Side-chain changes in a nanobody against a thioredoxin-like protein

The target is a thioredoxin-like protein from Bacillales.

Target sequence: MKPIRYMLLGFLAIIIFSGCSKSSKEFIEELKPQHSNYKLHLFYTDGSTPYNEMNEVQVFINSSPVFKDNITEMNGHDYSERLNKKLKKLGITTYPMYVLMNKDGVVYKSPYLSEMKSLIKQELKLN

Starting nanobody, numbered sequentially along the chain: EVQLVESGGGLVQAGGSLRLSCVASGITLEEHAMAWYRQPPGNERDWVATIYGLWTQYADSVKGRFTVSRDNAKNTLYLQMNSLEPEDTATYYCWDEDTKIWGQGTLVTVSS

Structure prediction before any mutation:
């Protein structure tokens, strides 16, 4: 039995999917969680590690078993020209930027931690 | 008193893997920002990776190849190094950002 693609004439859908940059797809795959339902990223500018914001996120995640069970991977990303070029291709031009990922890709992004907390509560149906 | 003792360094072929350990006493590693640095021969110490709670951070040169982790029960910090290159040859140091204490270092030599 051959793959259904021999019979597909959905050129626009295939072209759109095939037209994505290979480097952009690889970058998104690098950002996806490996062992967690969600992975949180913080992109920040060079100068100093944002430990205050990192700690505020940890306190938030630890405030509920639902957060702790679902968000167990978190990466901080210091600025570099190479990283910035990749982020621009994803429409990310503001720093700091919080990005929530699941296995399918970007779920939310926000430059504001308070907004990201609210979005996480919405995503995980907590109030 | 705070002590950080690294181990696990040695000679490894390019493309190989090695896991470094840093055993801490006098602190609880989970409560501190901990880092790995490396000093190539004749050069300055370069930052490699940081772990703080669940947060990790990596230098561009090691992303995708190195993984920092912690075993809280053993109060031990790890650096898993995969796909090693000759440029990774260095003395690797454990660093506690909070107490500003260095370990003694462990030498990693990557041969071609």
């Amino acid at each position: 039995m051959k793959p259904i693609r021999y019979m597909l004439l959905g050129f626009l859908a295939i072209i759109i999917f095939s037209g994505c940059s290979k480097s952009s797809k690889e970058f998104i795959e690098e950002l996806k969680p490996q062992h967690s339902n969600y992975k949180l990223h913080l992109f920040y500018t060079d100068g100093s590690t944002p430990y205050n914001e990192m700690n505020e996120v940890q306190v938030f995640i630890n405030s509920s078993p639902v957060f702790k069970d679902n968000i167990t991977e978190m990466n901080g990303h210091d600025y570099s020209e190479r990283l910035n070029k990749k982020l621009k291709k994803l429409g990310i031009t503001t720093y700091p930027m919080y990005v929530l990922m699941n296995k399918d890709g970007v779920v939310y992004k926000s430059p504001y931690l308070s907004e990201m907390k609210s979005l996480i509560k919405q995503e995980l149906k907590l109030n | 008193e705070v002590q950080l003792v690294e181990s696990g360094g040695g000679l490894v072929q390019a493309g190989g893997s090695l896991r470094l350990s840093c055993v801490a006493s006098g602190i609880t590693l989970e409560e501190h920002a901990m880092a790995w640095y490396r000093q190539p021969p004749g050069n300055e110490r370069d930052w490699v990776a940081t772990i703080y709670g669940l947060w990790t951070q990596y230098a561009d040169s090691v992303k995708g190849r190195f993984t920092v982790s912690r075993d809280n029960a053993k109060n031990t910090l790890y650096l898993q190094m995969n796909s090693l290159e000759p440029e990774d040859t260095a003395t690797y140091y454990c660093w506690d950002e909070d107490t500003k204490i260095w370990g003694q270092g462990t030498l990693v030599t990557v041969s071609s």

All structures here, and all judgments of whether a change helps, harms or preserves binding, are computed rather than measured.

The first variant makes the change Leu54→Val in the nanobody's CDR2 loop. Leu54 rests against target Met74, and its backbone hydrogen-bonds to target Gln58. By the model, this variant is less likely to bind, so the starting design stays. Val54 keeps the bond to Gln58, touches target Ile61, Thr72 and Glu73, and pairs its backbone with that of Met74. However, binder Tyr52 loses contact with target Tyr51, and binder Trp55 loses both its contact with target Leu40 and its hydrogen bond to target Met54. These losses probably outweigh the local gains.

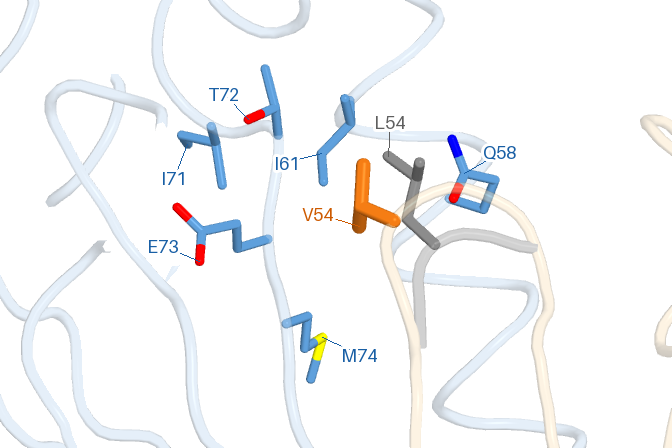
Leu54→Val near target Gln58, Ile61 and Met74, with the old side chain gray, the new one orange and target residues blue. In every panel, a dashed line is a polar contact in that particular model; only those that persist from model to model count as bonds in the text.

Next comes Thr50→Arg, also in CDR2, where the threonine only grazes target Tyr51. The variant is expected to be a stronger binder and becomes the best design so far. Arg50 hydrogen-bonds to Thr49 in a target loop, and binder Glu97, in CDR3, gains a hydrogen bond to Tyr51. The long arginine seems to reach a polar partner that threonine could not.

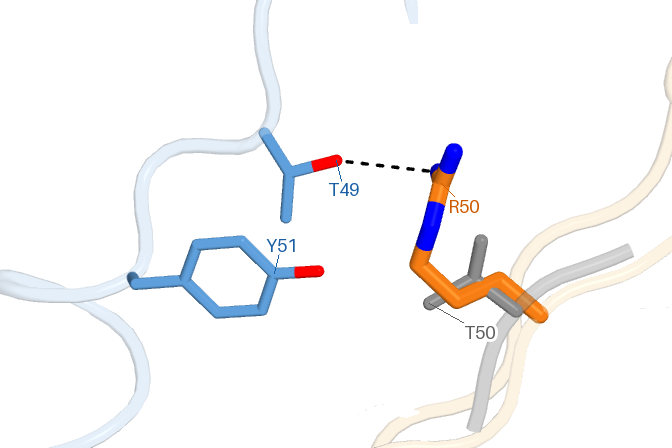
Thr50→Arg beside target Thr49 and Tyr51.

With Arg50 carried forward, a variant combines Arg50→Tyr and Gly53→Met in CDR2. Arg50 bonds to target Thr49, while Gly53 just brushes target Gln58. This pair is far less likely to bind, by the model, and is dropped. No reliable bound arrangement emerges, so there are no new contacts to explain the result. A rigid ring at one site or added bulk at the other could crowd the loop.

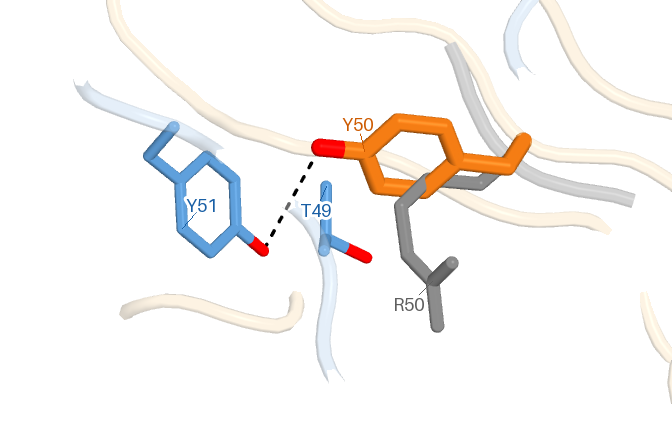
Arg50→Tyr with target Thr49 and Tyr51.

Another CDR2 pair is Tyr52→Leu and Tyr58→Ser. Binder Tyr52 lies against target Tyr51 and Asn55 and hydrogen-bonds to the latter, while binder Tyr58 hardly reaches target Asn75. A much weaker binder is expected, and neither change is kept. Leu52 still meets Tyr51 but has no polar group to offer Asn55, and Ser58 makes no lasting contact. Binder Ala33 loses Tyr51, and packing against target Gln58 passes from binder Trp55 to Leu54. The lost contacts may matter, though Tyr58 could also be supporting the loop.

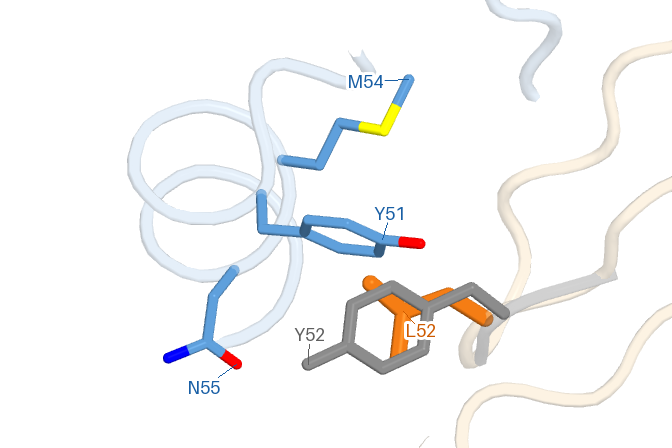
Tyr52→Leu near target Tyr51, Met54 and Asn55.

Trp55→Arg and Thr56→Ile alter neighbors in CDR2. Trp55 nestles among target Leu40, Leu42, Met74, Asn75 and Gly76 on strands and Met54, Val57 and Gln58 on a helix, and it hydrogen-bonds to the Met54 backbone. Thr56 pairs its backbone with those of Met74 and Gly76 and also bonds to Asn75. The model rates this variant far less likely to bind, and it is set aside. It cannot be placed on the target with confidence. Putting charged arginine in a largely nonpolar pocket is a plausible cause, although this variant does not separate the changes.

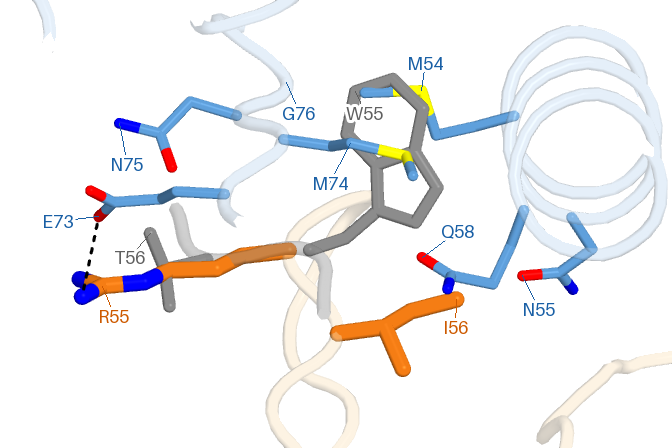
Trp55→Arg and Thr56→Ile among target Met54, Gln58, Met74, Asn75 and Gly76.

The next variant joins Tyr52→Asp to Trp55→Tyr. Binder Tyr52 contacts target Tyr51 and Asn55, and Trp55 fills the pocket between the target's helix and strands. The result is expected to be a far weaker binder and is not retained. Its position on the target is uncertain. Aspartate trades a broad ring for a short, charged group, and tyrosine has a different shape from tryptophan, so either could be responsible.

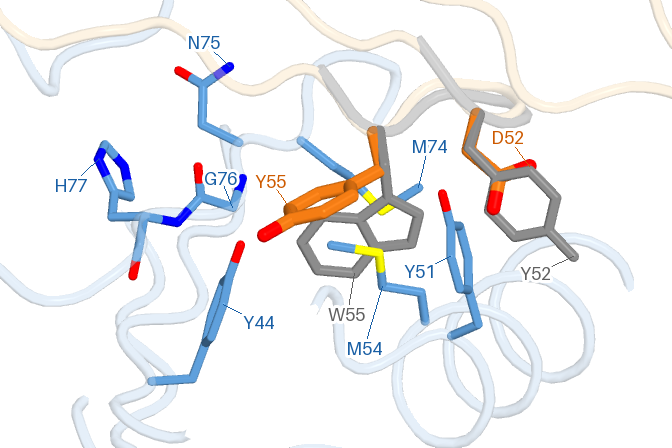
Tyr52→Asp and Trp55→Tyr, overlaid on the earlier design's pose, near target Tyr51, Met54 and Met74.

In the variant with Arg50→Gln and Leu54→Lys, the outgoing arginine bonds to target Thr49, and the outgoing leucine touches target Met74 while its backbone bonds to target Gln58. Binding is less likely, by the model, so Arg50 and Leu54 remain. Lys54 reproduces the leucine's contacts. Gln50 touches and hydrogen-bonds to target Tyr51 instead of Thr49, and binder Glu97 loses its own bond to Tyr51. The cost may come from this rearrangement or from placing a charge beside nonpolar Met74.

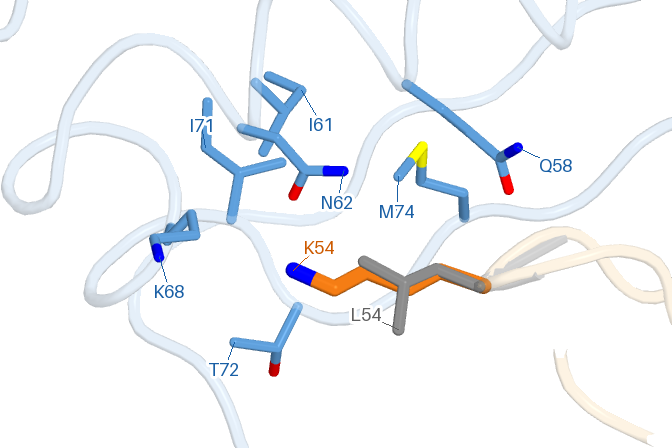
Leu54→Lys near target Gln58, Ile61, Thr72 and Met74.

Tyr52→Gly is a single change to the binder residue that leans on target Tyr51 and bonds to target Asn55. This variant is expected to be a much weaker binder and is discarded. The model finds no dependable complex. Glycine removes the whole side chain and makes the backbone more flexible, so it may loosen CDR2 as well as give up contacts.

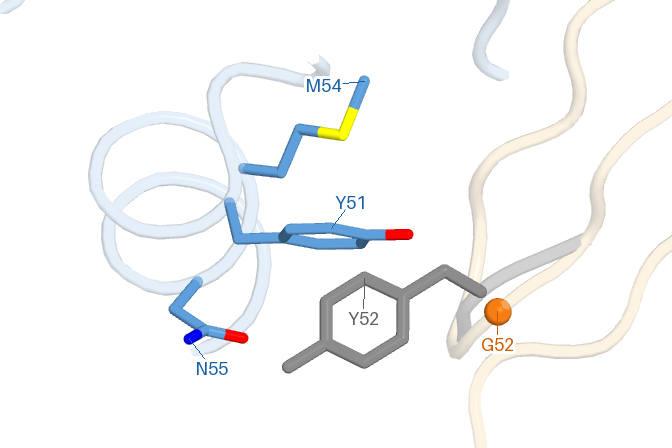
Tyr52→Gly, superimposed on the earlier design's pose, with target Tyr51, Met54 and Asn55.

In CDR3, Glu97→Ile replaces a glutamate that both touches and hydrogen-bonds to target Tyr51. A weaker binder is expected, and Glu97 stays. Ile97 makes only glancing contact with Tyr51. Its nonpolar side chain cannot accept a hydrogen bond, which probably explains the decline.

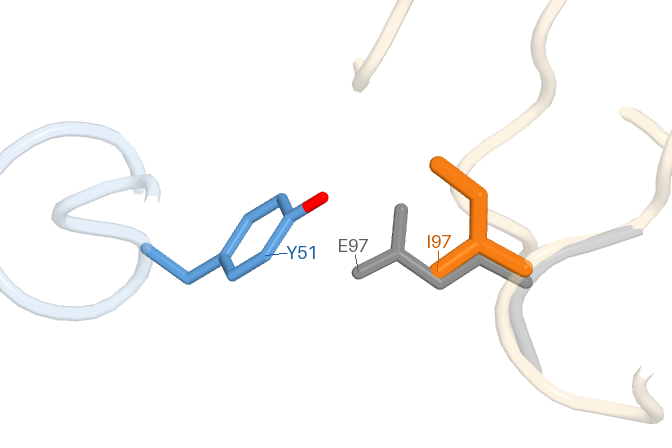
Glu97→Ile beside target Tyr51.

Back in CDR2, Trp55→Met is paired with Tyr58→Phe. Trp55 occupies the pocket lined by target Leu42, Met54 and Met74, whereas Tyr58 only skims target Asn75. By the model, the pair is much less likely to bind, and both changes are dropped. No trustworthy contacts are available. Methionine is nonpolar but slim and flexible, so it may fill the pocket poorly, though the missing hydroxyl at binder position 58 could contribute.

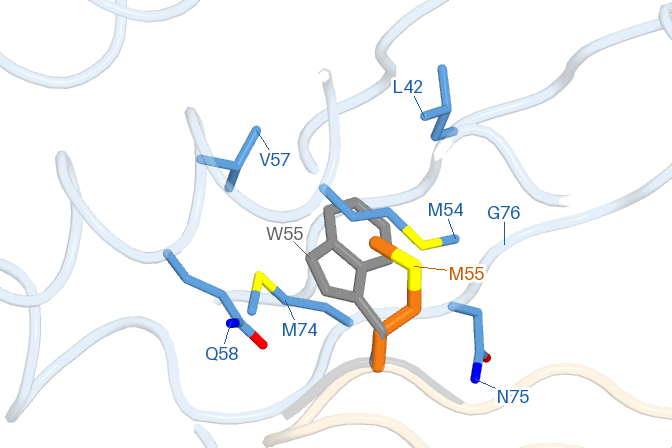
Trp55→Met, laid onto the earlier design's pose, among target Leu42, Met54, Val57 and Met74.

Trp55→Leu changes only the pocket residue, whose ring reaches target Leu40 and Leu42 and bonds to the backbone of target Met54. The variant is expected to be a far weaker binder, so tryptophan stays. The model cannot settle on a bound arrangement. With no second change involved, this suggests that being hydrophobic is not enough here.

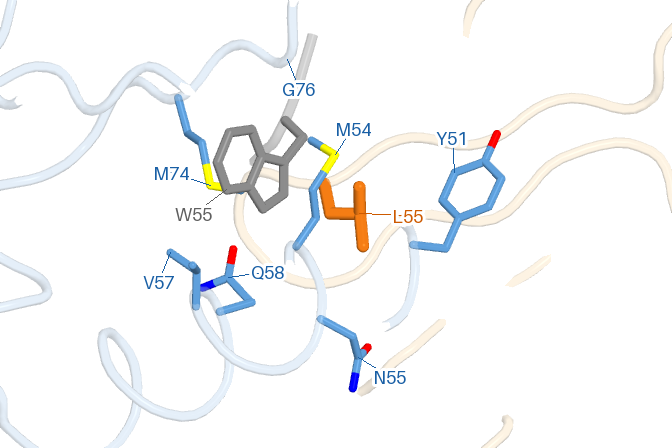
Trp55→Leu near target Met54, Val57, Gln58 and Met74.

Trp55→Phe puts a different aromatic ring where tryptophan spans the target's helix and strands. The model makes binding far less likely, and the change is not kept. Phe55 still touches target Met54, Val57, Gln58, Met74 and Asn75, but it misses Leu40, Leu42 and Gly76 and lacks the ring NH needed to bond to Met54. A new hydrogen bond from binder Arg50 to target Tyr51 does not make up the difference. Tryptophan's reach and its hydrogen bond may both matter.

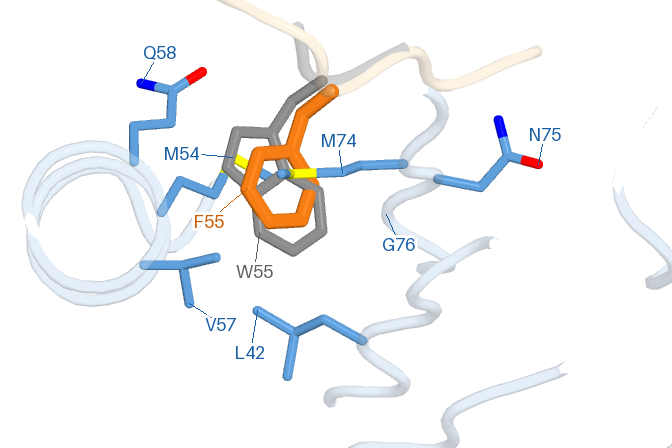
Trp55→Phe among target Leu42, Met54, Val57, Met74 and Asn75.

With Trp55→Asn, a polar amide replaces the ring that contacts target Leu40, Leu42 and Met74 and bonds to target Met54. A much weaker binder is expected, leaving the best design so far unchanged. No convincing complex is predicted. Asparagine can donate a hydrogen bond, but it is probably too short and polar for this pocket.

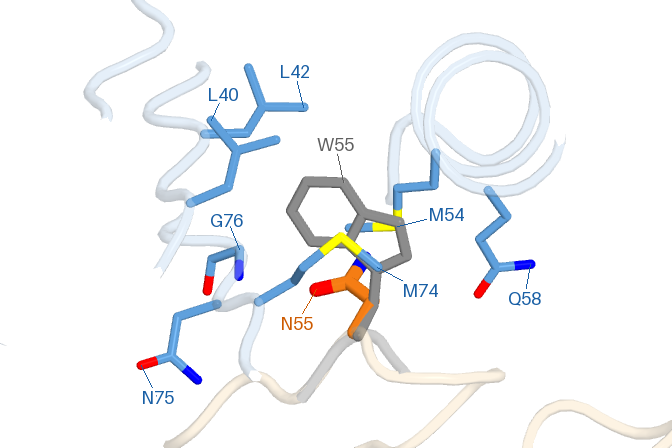
Trp55→Asn, overlaid on the earlier design's pose, with target Leu40, Leu42, Met54 and Met74.

Arg50→Tyr and Tyr52→Asp now appear together. Binder Arg50 bonds to target Thr49, and binder Tyr52 contacts target Tyr51 and Asn55. This variant is far less likely to bind, by the model, and is set aside. Its placement is too uncertain to read contacts from. Losing both sets of polar interactions may be the cause, but neither change has been made alone.

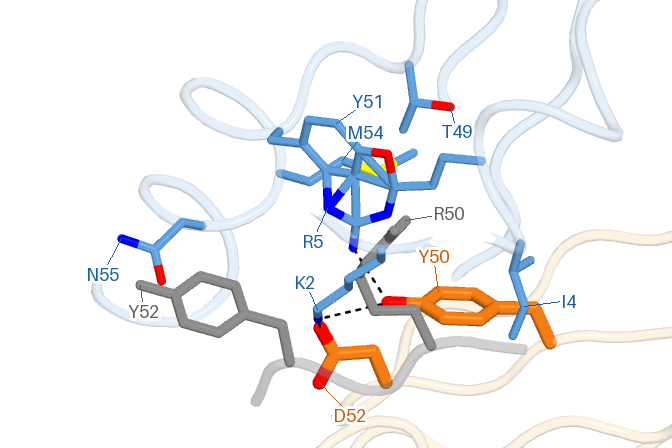
Arg50→Tyr and Tyr52→Asp near target Thr49, Tyr51, Met54 and Asn55.

The next variant combines Tyr52→Asn with Thr56→Ile. Tyr52 touches target Tyr51 and bonds to target Asn55. Thr56 bonds through its backbone to target Met74, Asn75 and Gly76, and through its side chain to Asn75. The variant is expected to be a stronger binder and becomes the best design so far, with both changes carried forward.

Ile56 keeps the backbone bonds and loses the side-chain one, while Asn52 only grazes target Gln58. Binder Arg50 gives up target Thr49 to lie against Tyr51, and binder Leu54 gains packing with target Gln58 and Thr72. Binder Ala33 loses Tyr51, and binder Trp55 loses Gln58. These exchanges do not clearly explain the gain, and neither change can be credited alone. Isoleucine may favor the extended backbone that pairs with the target strand, and asparagine may preserve a loop shape that glycine could not.

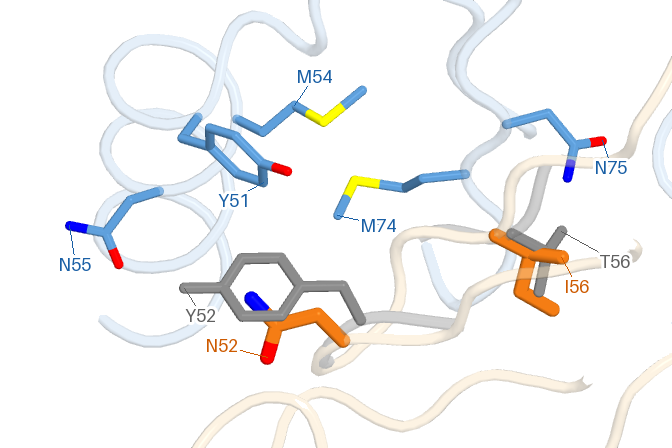
Tyr52→Asn and Thr56→Ile with target Tyr51, Asn55, Met74 and Asn75.

On this new background come Trp55→Phe and Gln57→Phe. Trp55 still fills the pocket, and Gln57, also in CDR2, hydrogen-bonds to target Tyr44 and Thr49 while touching target Met54 and Gly76. By the model, binding becomes far less likely, and the pair is dropped. No reliable complex emerges. Trp55→Phe was already costly alone, so any further penalty from losing the glutamine's hydrogen bonds is unknown.

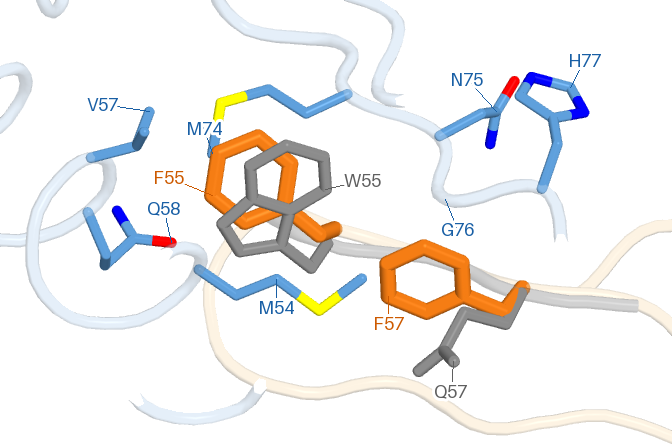
Trp55→Phe and Gln57→Phe, laid onto the earlier design's pose, near target Met54, Met74, Gly76 and His77.

Trp55→Met and Gln57→Ile replace the same pocket-filling ring and the same amide bonded to target Tyr44 and Thr49. The variant is expected to be a much weaker binder and is not kept. Again the model cannot position it with confidence. Neither new side chain can reproduce the old hydrogen bonds, and methionine probably leaves part of the pocket empty.

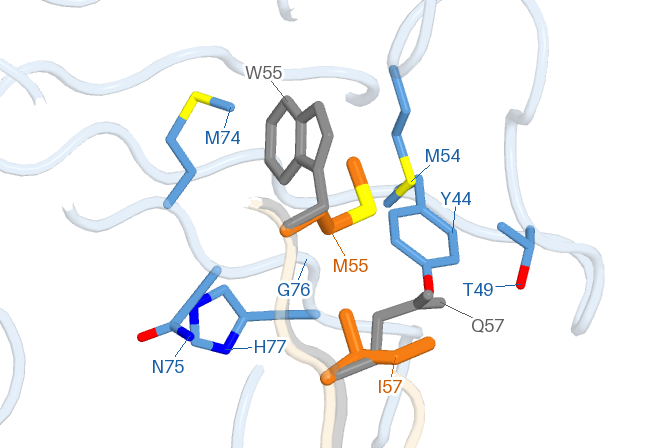
Trp55→Met and Gln57→Ile, superimposed on the earlier design's pose, near target Tyr44, Thr49, Met54 and Gly76.

The best design overall carries Thr50→Arg, Tyr52→Asn and Thr56→Ile. It is expected to be a far stronger binder than the starting nanobody, and its interface is predicted with confidence.

Final sequence: EVQLVESGGGLVQAGGSLRLSCVASGITLEEHAMAWYRQPPGNERDWVARINGLWIQYADSVKGRFTVSRDNAKNTLYLQMNSLEPEDTATYYCWDEDTKIWGQGTLVTVSS

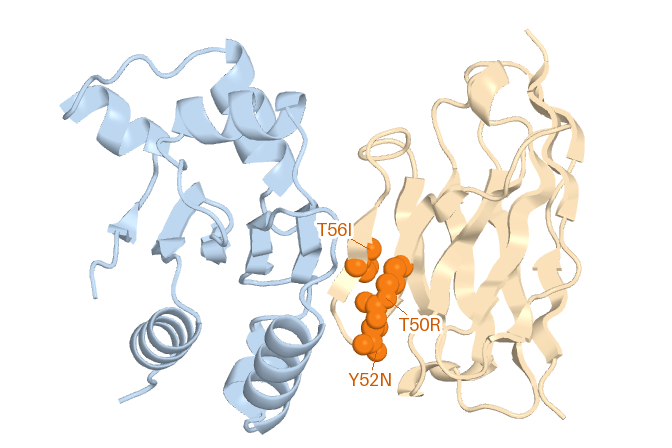
The whole final complex, with the target pale blue, the binder pale orange and side chains that differ from the start as orange spheres.

The predictions favor an interface carried by CDR2 and centered on binder Trp55, whose large ring fills the target's nonpolar pocket and bonds to its Met54 backbone. Every variant that replaces it fares far worse, even with another aromatic ring. Beside it, they favor leucine at binder position 54 and a backbone at 56 that pairs with target Met74 and Gly76, which branched threonine and isoleucine both allow. Binder Gln57 supplies hydrogen bonds to target Tyr44 and Thr49, and framework Lys63 bonds to target His77, although neither contribution is tested alone.

Around target Thr49 and Tyr51, the predictions favor a long arginine at binder position 50 and a hydrogen-bond acceptor such as glutamate at 97. Position 52 can take asparagine, at least alongside Ile56. They argue against glycine at 52, valine at 54, isoleucine at 97 and, above all, giving up Trp55.